User: The target is 3-hydroxyacyl-ACP dehydratase from Campylobacterota.

Target sequence: MLIDKLYTIEFKDDTKAIVKLSNKNHPIFKAHFPDHPILPGFVHFEVIADAFNLHISTIKKAKFLKTALPEQTLIYTKDNNKFSVVSENEEIASFSI

Starting minibinder sequence: ELELEYEELPPREVRRPDGGTVTVFPRRIRLRGKTFYIYFSADPDNPRFYADSPEAYFLLFPQ

Computed backbone of the complex, before any changes:
Amino acid sequence: MLIDKLYTIEFKDDTKAIVKLSNKNHPIFKAHFPDHPILPGFVHFEVIADAFNLHISTIKKAKFLKTALPEQTLIYTKDNNKFSVVSENEEIASFSI
Amino acid sequence: ELELEYEELPPREVRRPDGGTVTVFPRRIRLRGKTFYIYFSADPDNPRFYADSPEAYFLLFPQ
């Protein structure tokens, strides 16, 4: 894992990954931002590369709809080259590689 | 909605101001003809992101 302890992959298969985010004390959350910890949107790209064993060279049609927060559980789904990120039954980001 | 290229580049060793070295994992971003970089730091004492411009940094956060 490139970003140490920021998230844990709790389940994965070829098309799905369930990921638990760290609490707000992680250095990434402390840096982004004081009193308002949020997950940087590009971390989603690193998570799918890790979970699905991918080499990413391009990201197309990236949408960041809602920020992910500490301690959330994120569900990443892979449909060929398209990816969706769901938190609390709501899509919060999508993109293609 | 953004459309961008996000390319993984080979890891590099970079000197820190205090004389040590750290491995960084660069990502190249291309957006609307401009090129920006984000560097993931492998510093075990201070893991973080570094962007070489404010545009790259802010464009990747939902607003």
């Amino acid at each position: 894992m490139l970003i140490d302890k920021l998230y844990t992959i709790e389940f994965k298969d070829d098309t799905k990954a369930i990921v638990k985010l760290s609490n707000k004390n992680h250095p990434i959350f402390k840096a982004h931002f004081p009193d308002h910890p949020i997950l940087p949107g590009f971390v989603h790209f690193e998570v799918i590369a890790d979970a699905f064993n991918l080499h990413i060279s391009t990201i197309k049609k990236a949408k960041f709809l809602k920020t992910a927060l500490p301690e959330q559980t994120l569900i990443y789904t892979k449909d060929n080259n398209k990816f969706s990120v769901v938190s609390e039954n709501e899509e919060i980001a999508s993109f293609s590689i | 909605e953004l459309e961008l290229e996000y390319e993984e580049l080979p890891p590099r060793e970079v000197r820190r101001p205090d004389g040590g070295t750290v491995t960084v994992f660069p990502r190249r971003i291309r957006l609307r003809g401009k090129t920006f970089y984000i560097y993931f730091s492998a510093d075990p004492d201070n893991p973080r992101f570094y962007a070489d411009s404010p545009e790259a940094y802010f464009l990747l956060f939902p607003q």

Advisor: Every structure and every effect on binding described here comes from a computer model's assessment of the interface, not from a measurement.

User: What happens when the first candidate changes the binder's proline 62 to alanine?

Advisor: Predicted binding stays about the same, so the starting design remains the best design so far. That design has no reliable placement on the target, leaving no old contacts to compare, and the new Ala62, in a loop, makes no consistent contact.

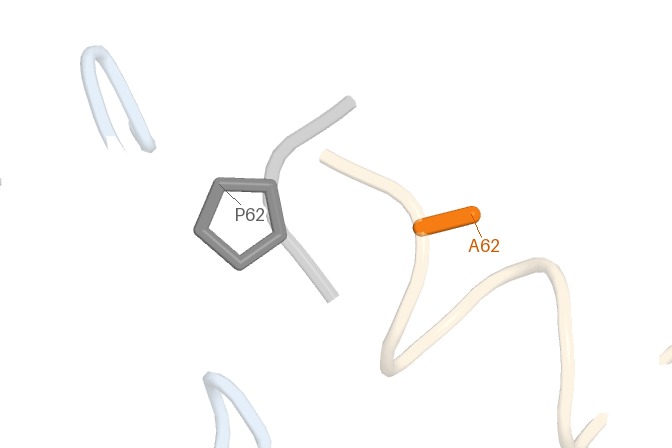
Proline 62 to alanine, with the old side chain gray and the new one orange; target residues, blue in these views, are too distant to appear here. The close-ups each come from a single predicted structure, whose polar contacts are dashed; the discussion ignores those that don't recur across predictions.

User: What about leucine 4 to phenylalanine, phenylalanine 40 to asparagine and proline 62 to threonine together?

Advisor: The combination is computed to be roughly neutral and is not kept. It alters the first strand, the fourth strand and a loop, but the binder's placement remains uncertain, so contacts explain nothing here.

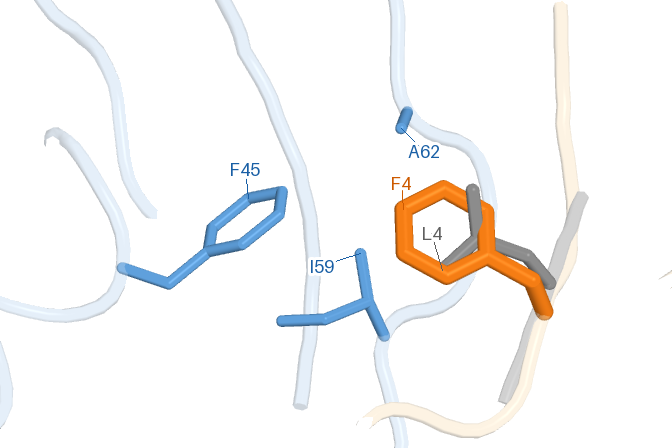
Leucine 4 to phenylalanine, with target residues Phe45, Ile59 and Ala62.

User: And arginine 27 to lysine?

Advisor: The modelled interface is essentially no better or worse, and arginine stays. Lys27, on the binder's third strand, preserves the positive charge and rests against the target's Phe42, but that contact brings no evident advantage.

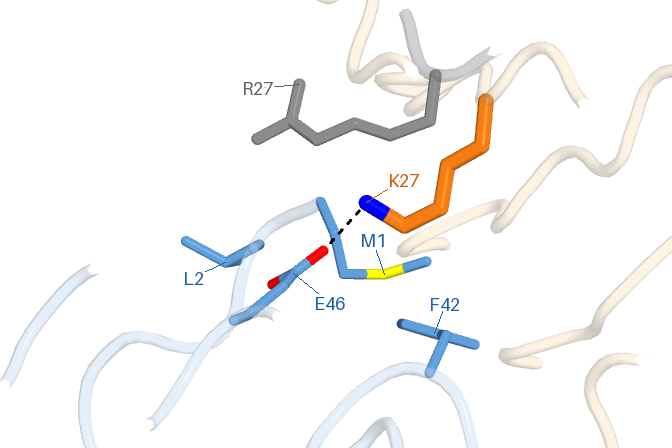
Arginine 27 to lysine, with target residues Met1, Leu2, Phe42 and Glu46.

User: How does a candidate with leucine 2 to isoleucine, glutamate 3 to glutamine and arginine 27 to serine fare?

Advisor: It is predicted to diminish binding and is dropped. These strand mutations remove two charges and reshape a hydrophobic side chain, but neither design docks convincingly, so the cause is unclear.

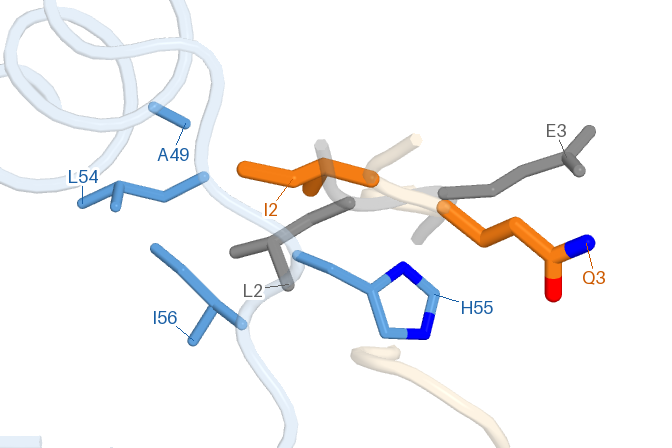
Leucine 2 to isoleucine and glutamate 3 to glutamine, with target residues Ala49, Leu54, His55 and Ile56.

User: What does glutamate 8 to arginine do?

Advisor: The modelled interface improves greatly, making this the best design so far. The binder now takes up a defined position, with Arg8 on its first strand lying against the target's Glu46 and forming a salt bridge to it. A glutamate there would face a like charge, so the mutation probably turns repulsion into attraction.

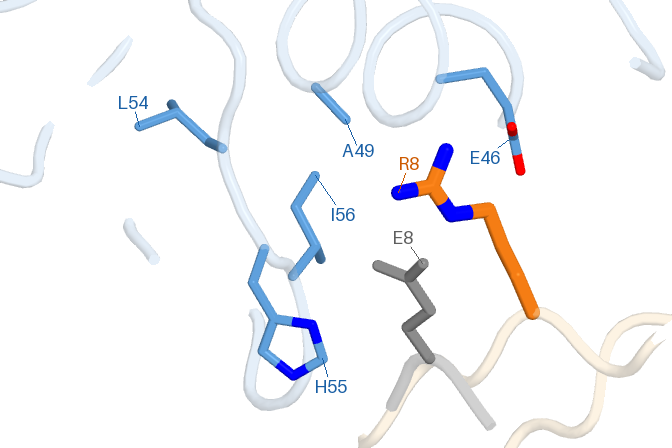
Glutamate 8 to arginine, with target residues Glu46, Ala49 and Ile56.

User: With Arg8 in place, what about leucine 60 to tryptophan?

Advisor: This is computed to be highly unfavorable, so leucine stays. In the binder's helix, Leu60 touches the target's Phe42 and makes a backbone hydrogen bond to its His32, whereas Trp60 meets target Gly41 instead. Binder Phe40 picks up Phe42, but binder Glu5 loses target Thr58, and Arg8 stops packing against target Glu46. The bulky indole may unsettle the wider fit.

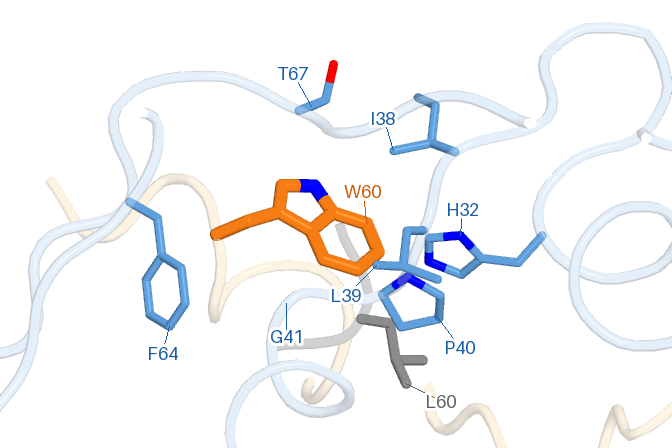
Leucine 60 to tryptophan, with target residues His32, Pro40, Gly41 and Phe64.

User: And leucine 4 to lysine?

Advisor: The modelled interface deteriorates, and the mutation is discarded. Both residues form a backbone hydrogen bond with the target's Ile59, but only leucine also packs against it. Neighboring first-strand hydrogen bonds to the target's Lys61 and Thr58 disappear, despite gains near the binder's C-terminus. A charged side chain seems a poor partner for this hydrophobic spot.

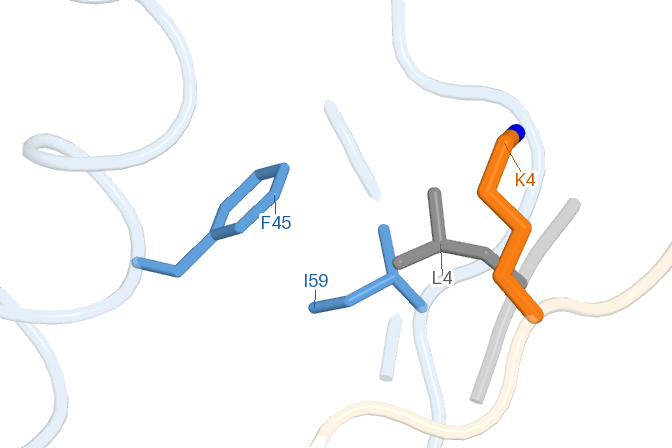
Leucine 4 to lysine, with target residues Phe45 and Ile59.

User: What comes of changing the binder's leucine 2 to histidine?

Advisor: It is predicted to diminish binding and is not kept. The binder's Leu2 pairs its backbone with the target's Lys61 and Ala62, while His2 only grazes the target from Ile59 to Lys61. Although the lost hydrogen bonds belong to the backbone, a nonpolar side chain may help hold the strand where they can form.

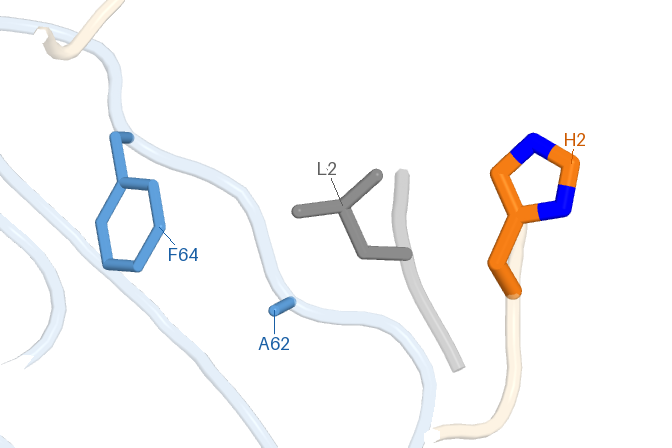
Leucine 2 to histidine, with target residues Ala62 and Phe64.

User: Suppose a candidate combines phenylalanine 40 to isoleucine, phenylalanine 49 to arginine and proline 62 to tyrosine.

Advisor: The modelled interface deteriorates sharply, and none is retained. The binder shifts, with position 40 trading the target's Leu2, Pro27 and Ile28 for its Met1 and Phe42, and position 62 trading target Thr67 for Phe33. On the fifth strand, Phe49 covers the target's Ile28, Ala31, His32, Pro40 and Phe42, but Arg49 finds no lasting partner. Losing that largely hydrophobic packing plausibly hurts, though this candidate cannot separate the mutations.

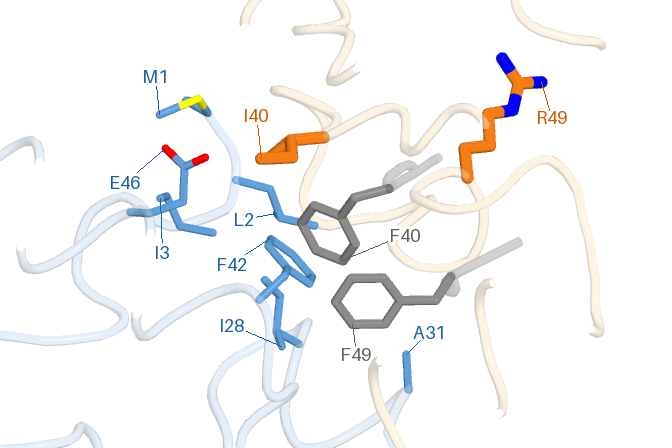
Phenylalanine 40 to isoleucine and phenylalanine 49 to arginine, with target residues Met1, Leu2, Ile28, Ala31 and Phe42.

User: What about glutamate 1 to tryptophan, glutamate 3 to tryptophan and tyrosine 6 to isoleucine?

Advisor: Together they are computed to be strongly unfavorable and are dropped. The tryptophans still touch the target's Lys60, Lys61 and Lys63, but lack the glutamates' complementary charge. The binder's Tyr6 nestles among target Phe42, Phe45, Glu46 and Ile56 and hydrogen bonds to Glu46, while Ile6 retains only the backbone bond to target Ser57. Either change could outweigh the contacts gained around the binder's helix.

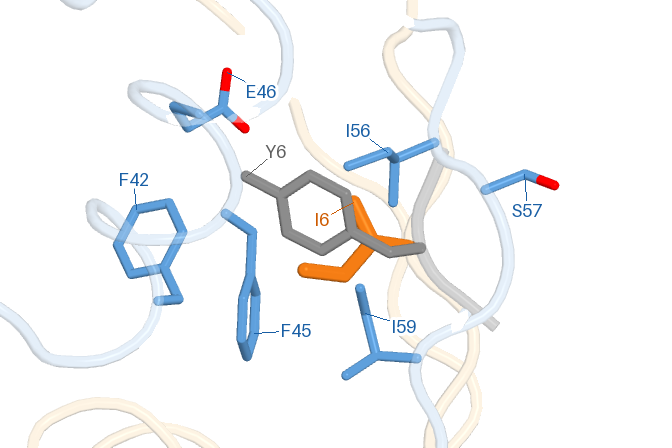
Tyrosine 6 to isoleucine, with target residues Phe42, Phe45, Glu46, Ile56 and Ser57.

User: And tyrosine 6 to leucine with arginine 27 to valine?

Advisor: This pair is predicted to diminish binding severely and is set aside. The binder no longer docks reliably. Leucine cannot supply Tyr6's hydrogen bond to the target's Glu46, nor valine Arg27's salt bridge to it, so leaving that carboxylate short of partners is a likely cause.

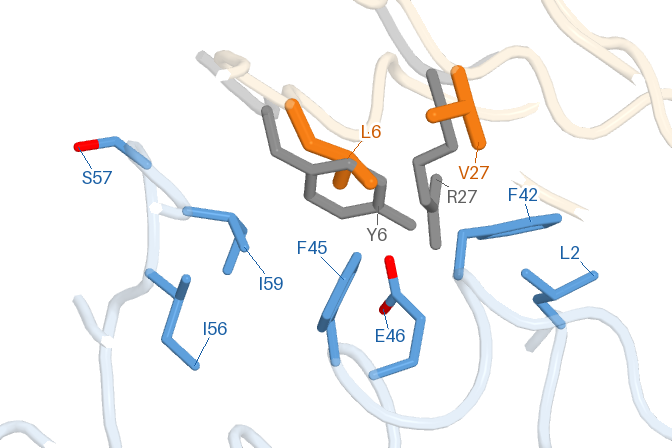
Tyrosine 6 to leucine and arginine 27 to valine, with target residues Leu2, Phe42, Phe45 and Glu46.

User: What does phenylalanine 49 to arginine do alone?

Advisor: The modelled interface deteriorates drastically, so Phe49 stays. Its packing around the target's Ile28, Pro40 and Phe42 gives way to an uncertain placement of the whole binder. This mutation is enough by itself to cause a large loss, probably because burying a charge against that mostly nonpolar patch is costly.

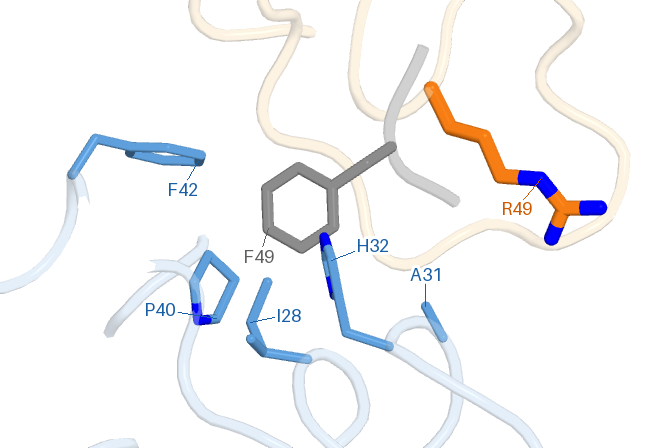
Phenylalanine 49 to arginine, with target residues Ile28, Ala31, His32, Pro40 and Phe42.

User: How about leucine 2 to valine, serine 41 to asparagine and tyrosine 57 to arginine?

Advisor: The set is predicted to boost binding, and all three join the best design so far. Val2 preserves the backbone pairing with the target's Lys61 and Ala62. Binder positions 41, in the fourth strand, and 57, in the helix, have no consistent target contact before or after, while binder Leu59 gains packing against target Phe42. Valine's preference for strands may help, but no single mutation can take the credit.

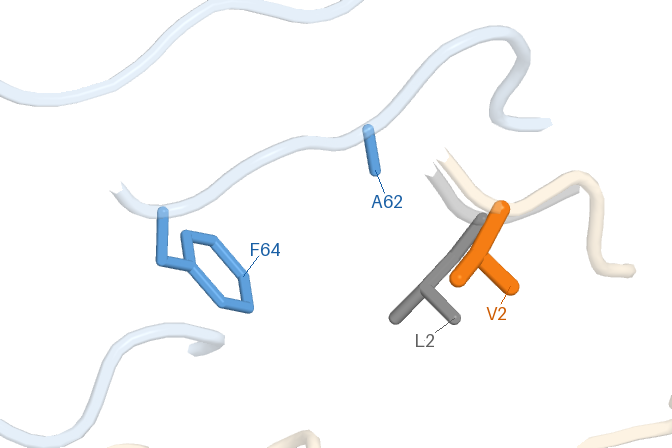
Leucine 2 to valine, with target residues Ala62 and Phe64.

User: From there, what about the binder's alanine 42 to aspartate?

Advisor: It is computed to be very unfavorable, and alanine is retained. Ala42 sits in a loop without a steady partner on the target, and Asp42 merely brushes the target's Pro27. A charge near that nonpolar ring might be costly, but the contacts do not explain so large an effect.

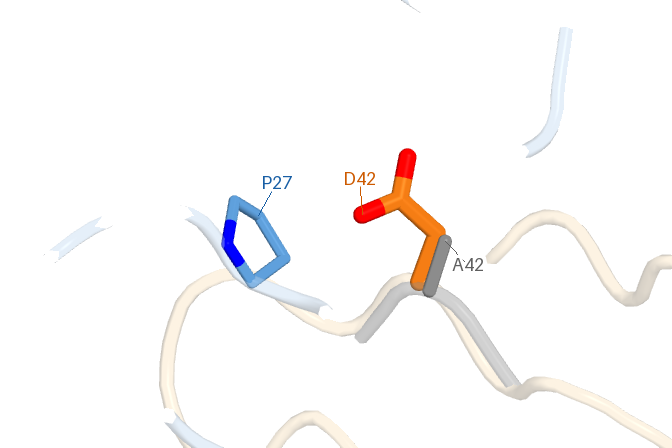
Alanine 42 to aspartate, with target residue Pro27.

User: And tyrosine 6 to lysine?

Advisor: This is predicted to diminish binding greatly, so Tyr6 stays. Without the ring against the target's Phe42, Phe45, Ile56 and Ile59, the binder has no dependable placement. Lysine could in principle pair with target Glu46, yet charge alone appears insufficient. Together with the isoleucine and leucine candidates, this suggests that the site favors tyrosine's combination of ring and hydroxyl.

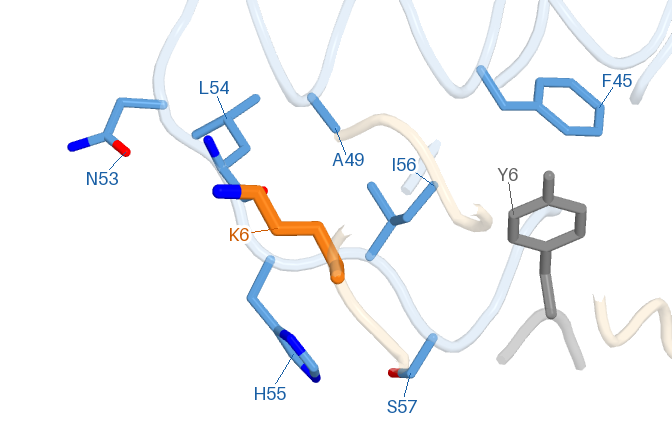
Tyrosine 6 to lysine, overlaid on the earlier pose, with target residues Phe45, Ala49, Ile56 and Ser57.

User: What happens with glutamate 5 to arginine and leucine 59 to phenylalanine?

Advisor: The modelled interface deteriorates, and both are dropped. Arg5 still hydrogen bonds to the target's Thr58 but no longer packs against it. Phe59 keeps the helix's backbone bonds to target Gly41 and Phe42 and also reaches Phe64, while binder Val2 loses its bond to target Ala62. A loosened first strand may outweigh the added packing, though either mutation could be responsible.

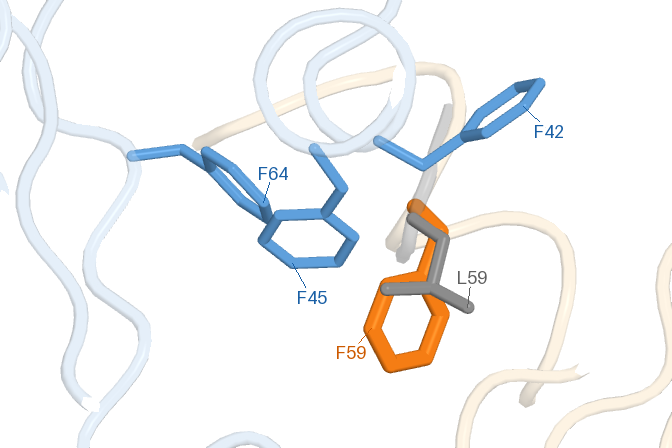
Leucine 59 to phenylalanine, with target residues Phe42, Phe45 and Phe64.

User: What about phenylalanine 40 to proline?

Advisor: The mutation is computed to be markedly unfavorable and is not adopted. Position 40 leaves the target's Leu2, Pro27 and Ile28 for its Ile3 and Phe42, and binder Phe49 loses target Ile28 and Ala31. Proline lacks both the aromatic ring and a backbone amide hydrogen, so it probably disturbs the binder's sheet as well as the packing.

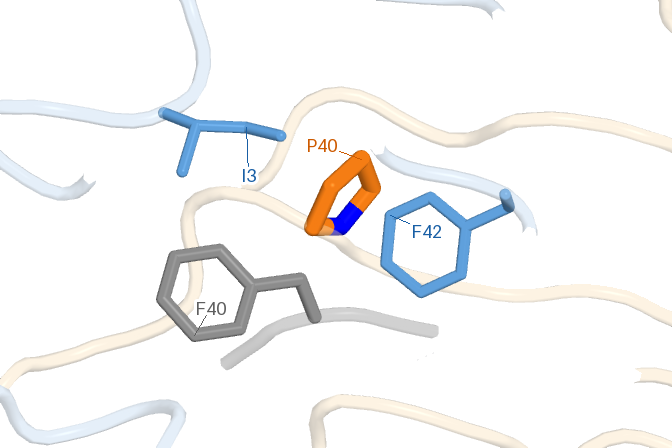
Phenylalanine 40 to proline, with target residues Ile3 and Phe42.

User: And alanine 56 to leucine?

Advisor: The modelled interface improves, and Leu56 enters the best design so far. Neither residue at this helix position consistently touches the target, but the binder's nearby Leu59 now reaches target Phe45 and Phe64. The benefit looks indirect, with the larger side chain perhaps adjusting how the helix sits.

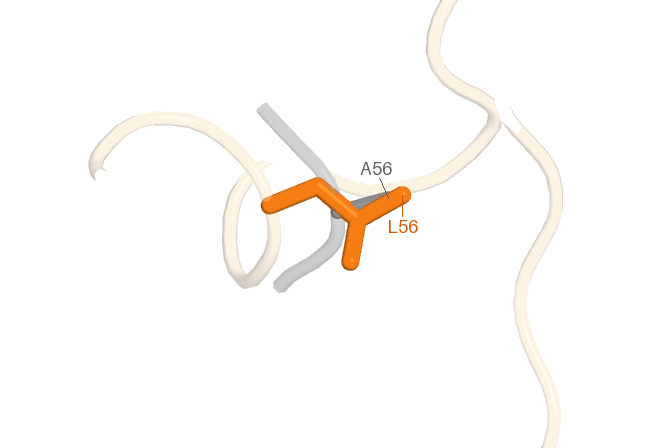
Alanine 56 to leucine, with no target residue near enough to show.

User: How does a candidate with glutamate 1 to methionine and phenylalanine 49 to leucine compare?

Advisor: It is predicted to boost binding, and both mutations are kept. The binder's Met1 touches target Lys61, as glutamate does. Leu49 gives up the target's Ile28 and Ala31 but holds His32, Pro40 and Phe42 and, unlike arginine, stays nonpolar. Binder Leu60 gains a backbone bond to target Gly41 and binder Pro62 reaches target Phe64, while the binder's Tyr6 and Phe61 lose some packing. A smaller residue 49 may let the helix settle differently, but neither mutation is tested alone.

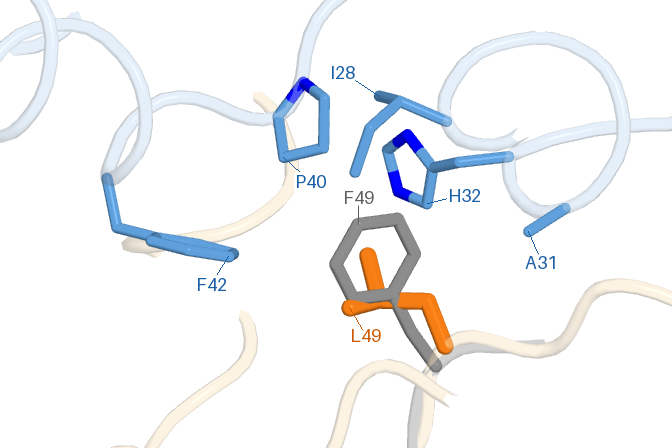
Phenylalanine 49 to leucine, with target residues Ile28, Ala31, His32, Pro40 and Phe42.

User: Which design is best overall?

Advisor: That last candidate, whose interface is confidently modelled and far better than the starting design's. It carries Met1, Val2, Arg8, Asn41, Leu49, Leu56 and Arg57.

Final sequence: MVELEYERLPPREVRRPDGGTVTVFPRRIRLRGKTFYIYFNADPDNPRLYADSPELRFLLFPQ

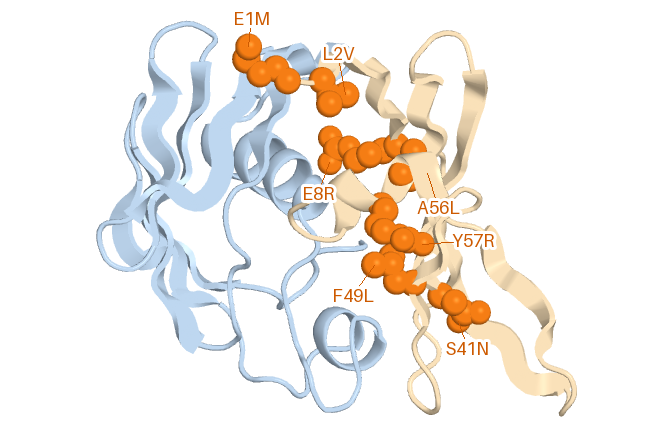
The final complex, with the target pale blue, the binder pale orange and side chains that differ from the start as orange spheres.

User: What does this target want from a binder?

Advisor: The predictions favor a binder strand whose backbone pairs with the target between Ser57 and Ala62, with aliphatic side chains at binder positions 2 and 4. They also favor surrounding the target's Glu46 with partners: salt bridges from binder Arg8 and Arg27, and a hydrogen bond from binder Tyr6, whose ring meets target Phe42 and Phe45.

Beside these, the favored surface is hydrophobic. Binder Phe40 covers the target's Leu2, Pro27 and Ile28, and leucine or phenylalanine at binder position 49 covers target Pro40 and Phe42. The binder's Leu59 and Leu60 pack against that same Phe42 while anchoring the helix through backbone hydrogen bonds, apparently helped by Leu56.

The predictions argue against glutamate at binder position 8, lysine at 4 or 6, arginine at 49, aspartate at 42, histidine at 2, proline at 40 and tryptophan at 60. They favor positive charge where it can reach the target's Glu46 without displacing hydrophobic packing, and well-fitted nonpolar side chains around the target's Phe42.